The surface that the binder covers is built around a helix of the target, a type II toxin-antitoxin system toxin of the RelE/ParE family from Bacillota. The helix displays hydrophobic and charged side chains, and beside it lie an exposed strand edge and part of a second helix. The binder is a nanobody, numbered sequentially along its chain rather than by an antibody scheme.

Target sequence: MKSKSSKDARIQYNQILFYIDLLAKNGTNLPVNITKHLEEDIWELRPGNNRVFYFYYDESQYVLLHHFRKKSQKTPNREIARAKAERDDYIRQKEAEQ

Starting nanobody: EVQLQASGGGLVQAGGSLRLSCAASGSISSRYIMAWYRQSPGKERELVAKSFGDNTDYADSVKGRFTISNDAAKNTVDLQMNSLKPEDTAVYYCNALRISSYGTVRPGGDVWGQGTQVTVSS

A model of the two together, with the target as the first chain:
């Protein structure tokens, strides 16, 4: 029933959900071990060894971008660049819907 | 603008069972984090159980005794509470938070139901 990888995946998923819920309830007024500002308007949630990138759109909602599992101490620049591209795509899509 | 209404509380003897129900005014889907919290006098509100899609999670103090489930026919999220103990005595609250299909959440966008009292006598 419980393989180690299945149990680990469920634990990581639950940690991500818990931090998303904290963000919704508290905004960015949370300790740095839960969420951290990175560059420009890009932020990260820090559930365990996972990082979930997000930004605050149109003074109304947090937009969750992508997540990755950290393998080193630093968030790689390519992940931040990807998050910026995803933010830009989201904004472009929303402006086109106007 | 989902509104939640919790029911099913009451007085029960230790070892007994209760089923709490959280009725929603609008359709709740796999895009909602549904949760039950409880609060005892003098203590902070604590998470009891949550569900999102097929994923469920429980506080350690209730694992194996409580089960959270969705009832699509009644549009409710239920909490089956078995083997109740006096320390389970609390006001129970349900909570819903929508995550949109685009992966967005609104600050303060969760909704609380009114509490329902559960009292477990020894």
């Amino acid at each position: 029933m419980k393989s180690k990888s299945s149990k680990d995946a469920r634990i990581q998923y639950n940690q991500i959900l818990f931090y998303i819920d904290l963000l919704a309830k508290n905004g960015t007024n949370l300790p740095v071990n839960i969420t951290k500002h990175l560059e420009e308007d890009i932020w990260e949630l820090r559930p365990g060894n996972n990082r979930v990138f997000y930004f605050y759109y149109d003074e109304s909602q947090y937009v969750l971008l992508h997540h990755f599992r950290k393998k080193s101490q630093k968030t790689p620049n390519r992940e931040i660049a990807r998050a910026k591209a995803e933010r830009d795509d989201y904004i472009r899509q929303k402006e086109a819907e106007q | 603008e989902v509104q939640l209404q919790a029911s099913g509380g009451g007085l029960v003897q230790a070892g007994g069972s209760l089923r709490l129900s959280c009725a929603a005014s609008g359709s709740i889907s796999s895009r909602y984090i549904m949760a039950w919290y409880r609060q005892s006098p003098g203590k902070e509100r604590e998470l009891v159980a949550k569900s999102f899609g097929d994923n469920t999670d429980y506080a350690d103090s209730v694992k194996g005794r409580f089960t959270i489930s969705n009832d699509a026919a009644k549009n409710t999220v239920d909490l089956q509470m078995n083997s109740l103990k006096p320390e389970d005595t609390a006001v129970y609250y349900c909570n819903a938070l929508r995550i949109s299909s685009y992966g967005t959440v609104r600050p303060g966008g969760d909704v609380w139901g009114q509490g329902t009292q559960v009292t477990v006598s020894s």

All structures here are computed, and the effect of each change is inferred from predictions, not measured. Changes are always in the nanobody, and each mutant is made from and compared with the reference, the best design so far.

## Asp110Ser

Asp110, in CDR3, lies against the target's Lys25 and forms a salt bridge with it. With Asp110Ser, predicted binding is much weaker. The mutant cannot be placed reliably on the target, probably because a short, neutral serine cannot replace the charge pair.

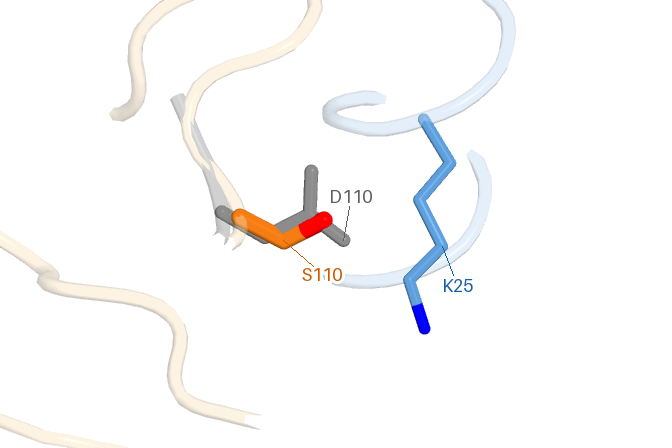
Asp110Ser beside target Lys25, with the old side chain gray, the new one orange and the target blue. Dashes in these pictures mark polar contacts in a single prediction; the discussion ignores those that don't recur across predictions.

## Gly103Tyr

Gly103 of CDR3 makes a backbone-to-backbone hydrogen bond with the target's Leu64. Gly103Tyr is expected to hurt badly. No dependable binding mode emerges; a bulky ring may not fit where the two backbones approach so closely.

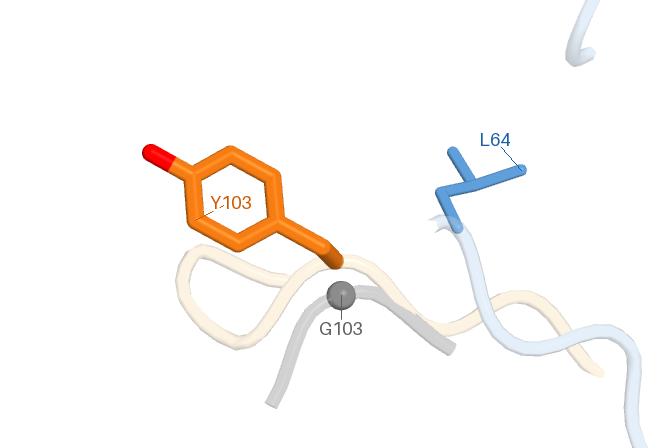
Gly103Tyr near target Leu64.

## Pro107Ala

Pro107, further along CDR3, rests on the target's Tyr56 and Tyr62. Pro107Ala is predicted to be helpful, and this mutant becomes the reference. Alanine keeps the Tyr62 contact and gains a backbone hydrogen bond with target Ser60. Unlike proline, it has an amide hydrogen to donate, which plausibly outweighs losing its own contact with Tyr56 and binder Thr104's packing against target Gln61.

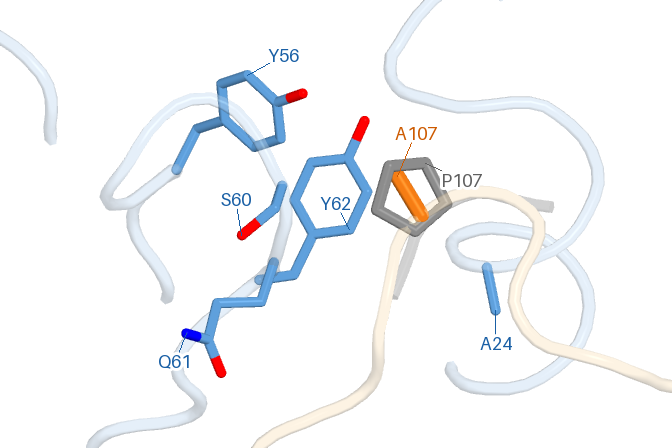
Pro107Ala among target Ala24, Tyr56, Ser60, Gln61 and Tyr62.

## Thr56Val + Asp110Glu

Thr56, in CDR2, only grazes the target's Arg10 and Asn14, while Asp110 pairs with target Lys25. Together, Thr56Val + Asp110Glu make predicted binding far weaker. Val56 bonds to Asn14 through its backbone, and Glu110 keeps the salt bridge but comes near the target's like-charged Asp21. Binder Asn55 and Asn95 lose their hydrogen bonds to Asn14 and Lys25. Repulsion may contribute, although neither change is isolated.

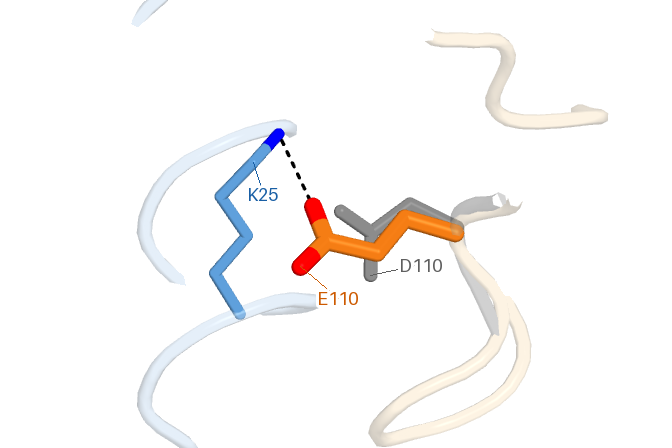
Asp110Glu beside target Lys25.

## Thr56Ser

Thr56Ser removes a methyl group from the CDR2 residue that skims target Arg10 and Asn14. The change is predicted to be harmless, and the reference stays. Serine just reaches Asn14, suggesting that the methyl contributes little.

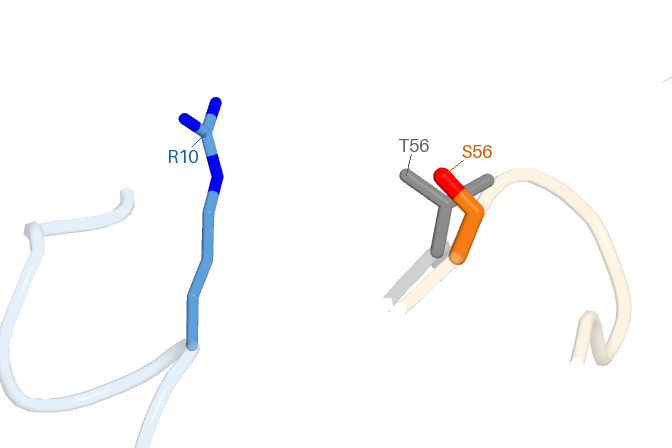
Thr56Ser near target Arg10.

## Phe52Trp + Tyr102Ser

Phe52 of CDR2 sits against the target's Tyr13 and Leu17; Tyr102 of CDR3 brushes target Leu64 and Gln93. Phe52Trp + Tyr102Ser is expected to hurt considerably. Tryptophan spreads onto target Asn14 and Phe18, while serine remains marginal. Binder Ile99 gains target Ile20, but binder Leu47, Asp57 and Thr104 lose contacts with Phe18, Asn14 and Gln61, respectively. The larger ring may displace its neighbours, though the serine could share responsibility.

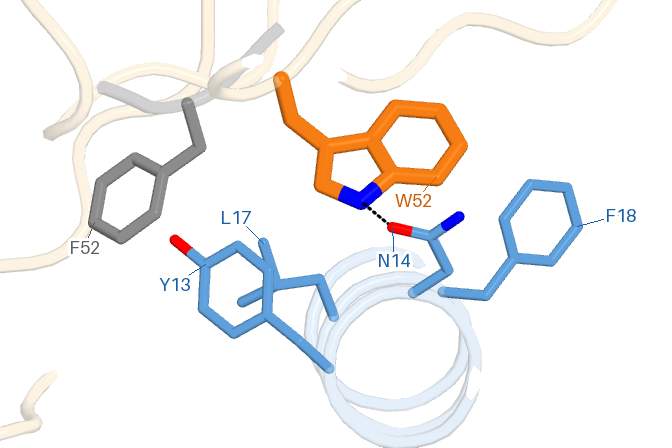
Phe52Trp against target Tyr13, Asn14, Leu17 and Phe18.

## Lys50Glu + Asn55Gln

In CDR2, Lys50 lightly touches the target's Leu17 and Phe18, and Asn55 lies against target Tyr13 while hydrogen-bonding to Asn14. Predicted binding is much weaker with Lys50Glu + Asn55Gln. Glu50 settles against Leu17 and Phe18, bonding to the latter's backbone, but Gln55 makes only glancing contacts. Binder Arg31 gains a salt bridge with target Asp8, yet Phe52 leaves target Tyr13 and Asp110 nears target Asp21. The pair seems to shift the nanobody along the helix.

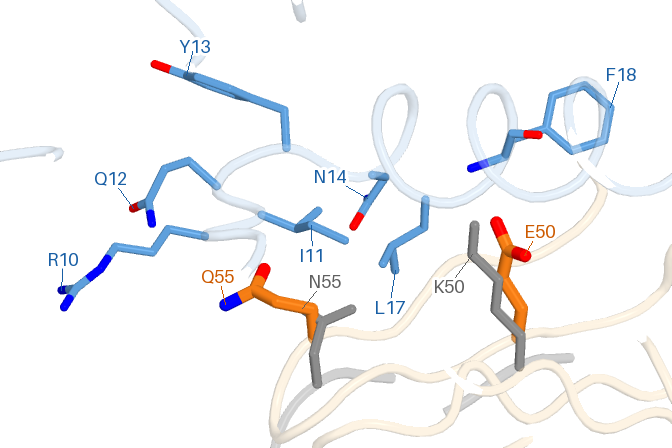
Lys50Glu + Asn55Gln along target Arg10 to Asn14, Leu17 and Phe18.

## Val105Leu

Val105 of CDR3 nestles among the target's Ile20, Ala24 and Tyr62, and pairs its backbone with Tyr62. Val105Leu is predicted to be very harmful. The model finds no convincing arrangement of the complex. Leucine is longer and less suited to an extended backbone, so it may fit this recess poorly.

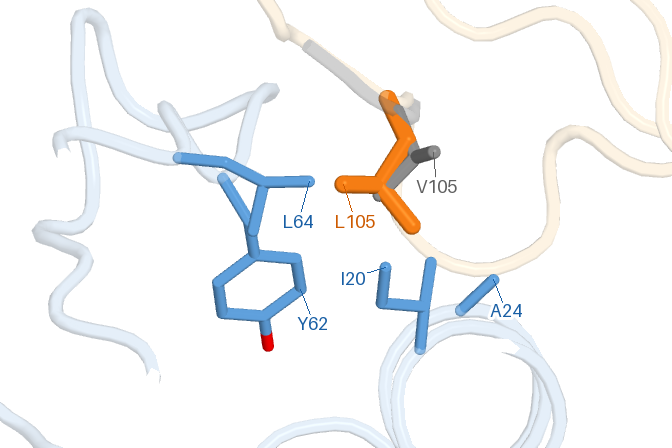
Val105Leu among target Ile20, Ala24, Tyr62 and Leu64.

## Thr56Tyr

Thr56Tyr puts an aromatic ring where the binder's threonine makes faint contact with target Arg10 and Asn14. Predicted binding is essentially unchanged, and the reference is kept. The tyrosine scarcely meets Asn14, so its bulk probably points away from the interface.

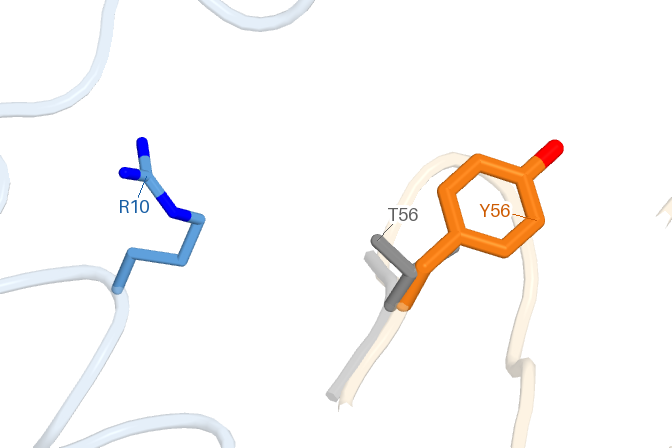
Thr56Tyr near target Arg10.

## Leu97Pro

Leu97, early in CDR3, leans on the target's Asp21 and Ala24. Leu97Pro is expected to hurt severely. The placement of the nanobody becomes uncertain, perhaps because proline both removes the leucine's reach and distorts the base of the loop.

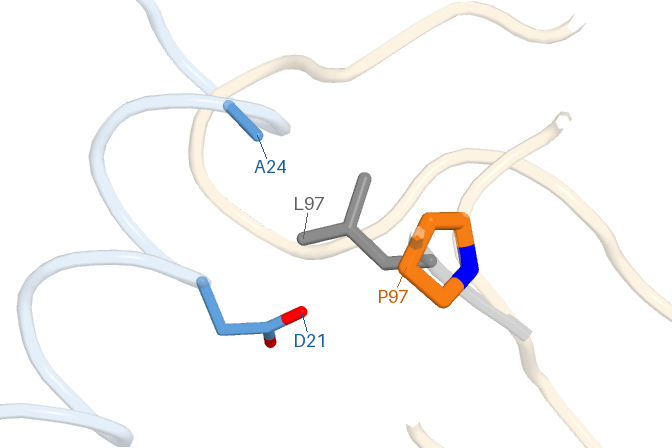
Leu97Pro, overlaid on the reference complex, beside target Asp21 and Ala24.

## Val105Thr

Val105Thr swaps a methyl for a hydroxyl in the side chain that meets target Ile20, Ala24 and Tyr62. Predicted binding becomes far weaker, and no trustworthy complex results. Threonine has nearly the shape of valine, so this result and the leucine together suggest that the recess demands both a close fit and a nonpolar surface.

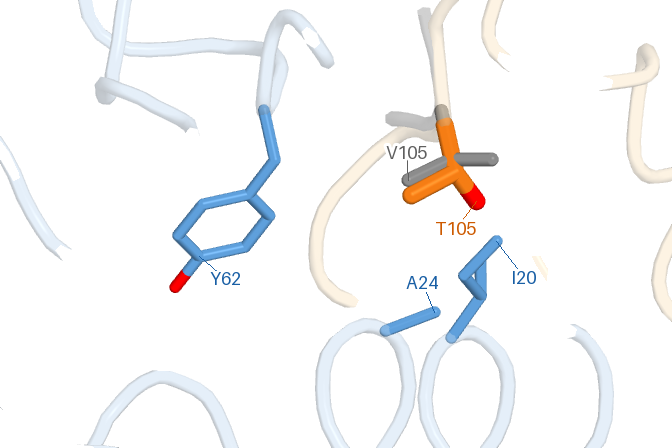
Val105Thr among target Ile20, Ala24 and Tyr62.

## Tyr102Arg

Binder Tyr102 has only slight contact with the target's Leu64 and Gln93. With Tyr102Arg, predicted binding is stronger, and the change is carried forward. Arginine forms a salt bridge with the target's Glu97, despite the nearby positive charge of target Lys94, and binder Lys50 now lies against target Phe18. A long cationic side chain seems to reach a partner that tyrosine could not use.

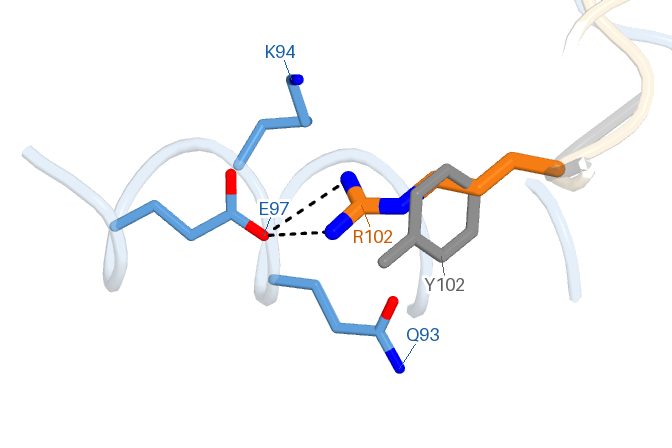
Tyr102Arg near target Gln93, Lys94 and Glu97.

## Arg106Tyr

Arg106 of CDR3 skirts the target's Ala24, Ser60 and Gln61. Arg106Tyr is expected neither to help nor to hurt, and is not retained. The ring lies more fully against Ser60 and Gln61, but covering these polar residues apparently offers little.

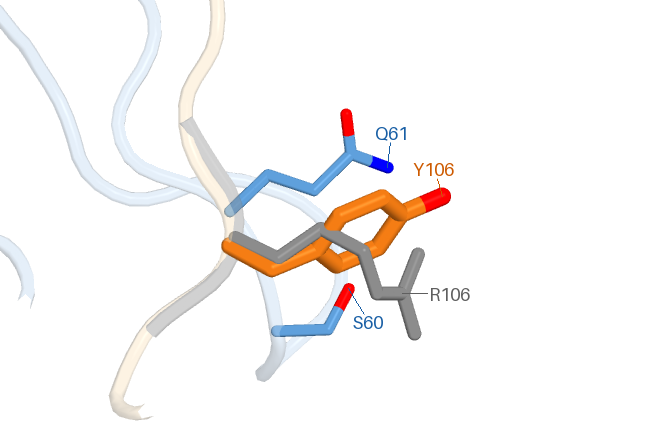
Arg106Tyr beside target Ser60 and Gln61.

## Thr56Lys

In the current reference, binder Thr56 hydrogen-bonds through its backbone to the target's Asn14. Thr56Lys is predicted to be harmless, leaving the reference in place. Lysine only grazes Asn14, and binder Lys50 loses its hold on target Phe18. As with serine and tyrosine, the side chain here appears to matter little.

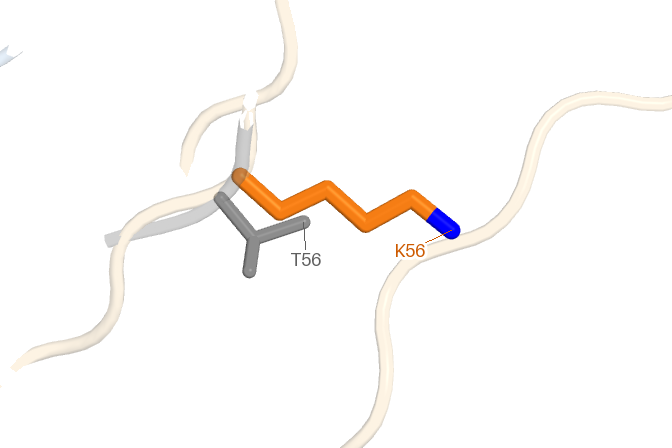
Thr56Lys, with no target residue close enough to be drawn.

## Gly103Ser + Asp110Glu

Binder Gly103 pairs with the backbone of target Leu64, and Asp110 with the charge of target Lys25. Gly103Ser + Asp110Glu is predicted to be strongly harmful. Ser103 preserves the backbone bond, whereas Glu110 still touches Lys25 but loses the salt bridge. Both mutants containing Glu110 fare poorly, which casts suspicion on its extra length, but it is never tested alone and the serine may also strain the loop.

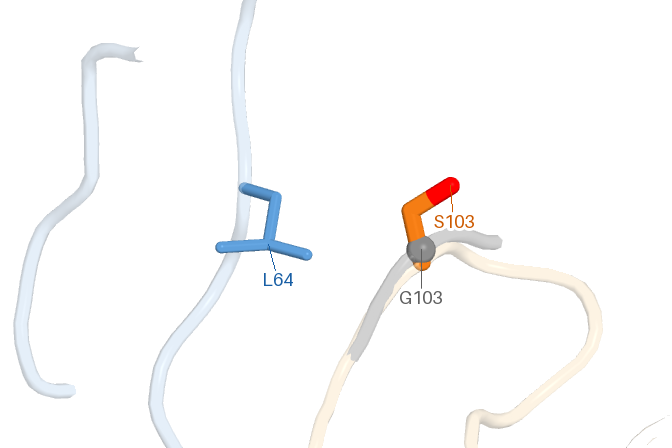
Gly103Ser near target Leu64.

## Ile33Leu + Lys50His

Ile33 of CDR1 is in loose contact with the target's Leu17 and Asp21, and Lys50 rests against target Phe18. Ile33Leu + Lys50His is expected to help, and both changes enter the reference. Leu33 sits firmly against Asp21 and His50 hydrogen-bonds to target Asn14, although binder Thr104 loses its bond to target Gln61. Either new contact could account for the gain.

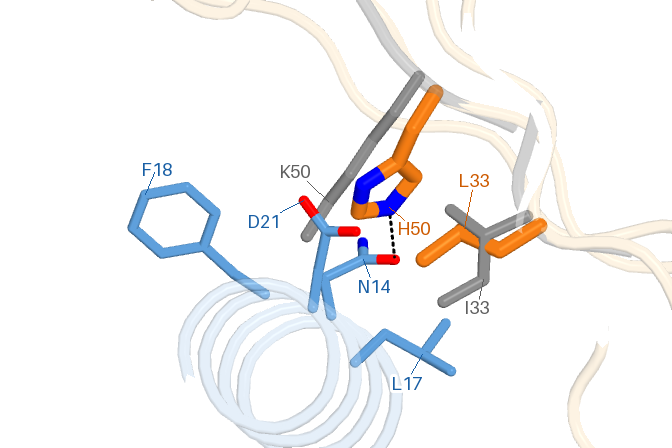
Ile33Leu + Lys50His facing target Asn14, Leu17, Phe18 and Asp21.

## Asp57Glu

Asp57 of CDR2 lies against the target's Asn14. Asp57Glu leaves predicted binding about the same and is not adopted. Glutamate keeps that contact, and binder His50 also closes against Asn14, so there seems to be room for the longer acid but no benefit from it.

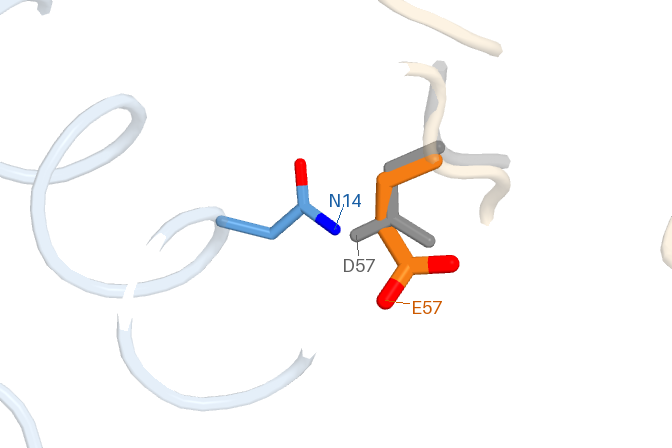
Asp57Glu beside target Asn14.

## Leu33Gly

Leu33Gly removes the CDR1 side chain that now presses on the target's Asp21. Predicted binding is much weaker. The nanobody has no well-defined position on the target, possibly because glycine leaves a gap against the helix and loosens the loop.

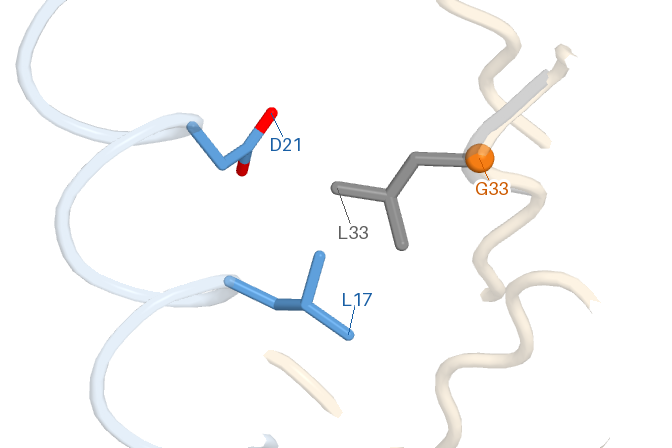
Leu33Gly, overlaid on the reference complex, near target Leu17 and Asp21.

## Gly108Asn

Gly108 of CDR3 makes a backbone-to-backbone hydrogen bond with the target's Ala24. Gly108Asn is predicted to be harmless, and the reference stands. The bond survives, perhaps because asparagine readily adopts backbone angles otherwise typical of glycine.

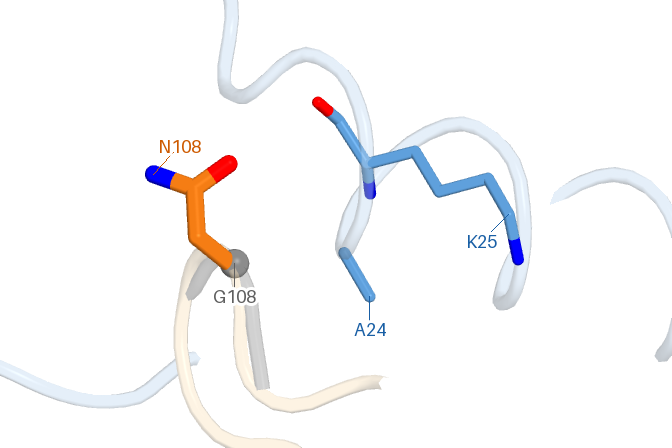
Gly108Asn beside target Ala24 and Lys25.

## What the predictions favor

The best design carries Ile33Leu + Lys50His + Tyr102Arg + Pro107Ala. Its predicted binding is far stronger than that of the start, and its interface is modelled with confidence.

Final nanobody: EVQLQASGGGLVQAGGSLRLSCAASGSISSRYLMAWYRQSPGKERELVAHSFGDNTDYADSVKGRFTISNDAAKNTVDLQMNSLKPEDTAVYYCNALRISSRGTVRAGGDVWGQGTQVTVSS

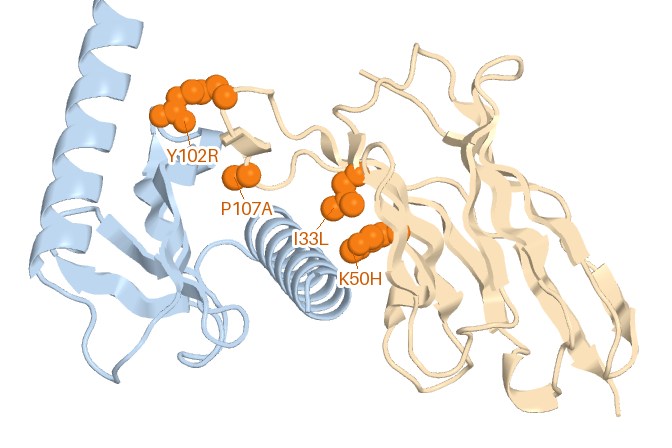
The final complex, with the target pale blue, the binder pale orange and the side chains that differ from the start as orange spheres.

Along the target's strand edge, the predictions favor a CDR3 that bonds backbone to backbone: Gly103 with Leu64, Val105 with Tyr62, and Ala107, in place of proline, with Ser60. The compact, nonpolar valine also fills the recess between target Ile20, Ala24 and Tyr62. Arginine is preferred to tyrosine at binder position 102, although in the final model it lies against target Tyr90, so its salt bridge is an uncertain explanation.

Along the helix, they favor a short acid at binder position 110 for target Lys25, and leucines at 33 and 97 over target Asp21. Binder Phe52 covers target Tyr13 and Leu17, while His50 and Asn55 hydrogen-bond to target Asn14, though these three are only ever changed in combinations. Binder positions 56, 57, 106 and 108 tolerate the single changes tried, without gain. The changes to avoid are bulk at 103, a longer or polar side chain at 105, proline at 97, glycine at 33, and loss of the charge at 110.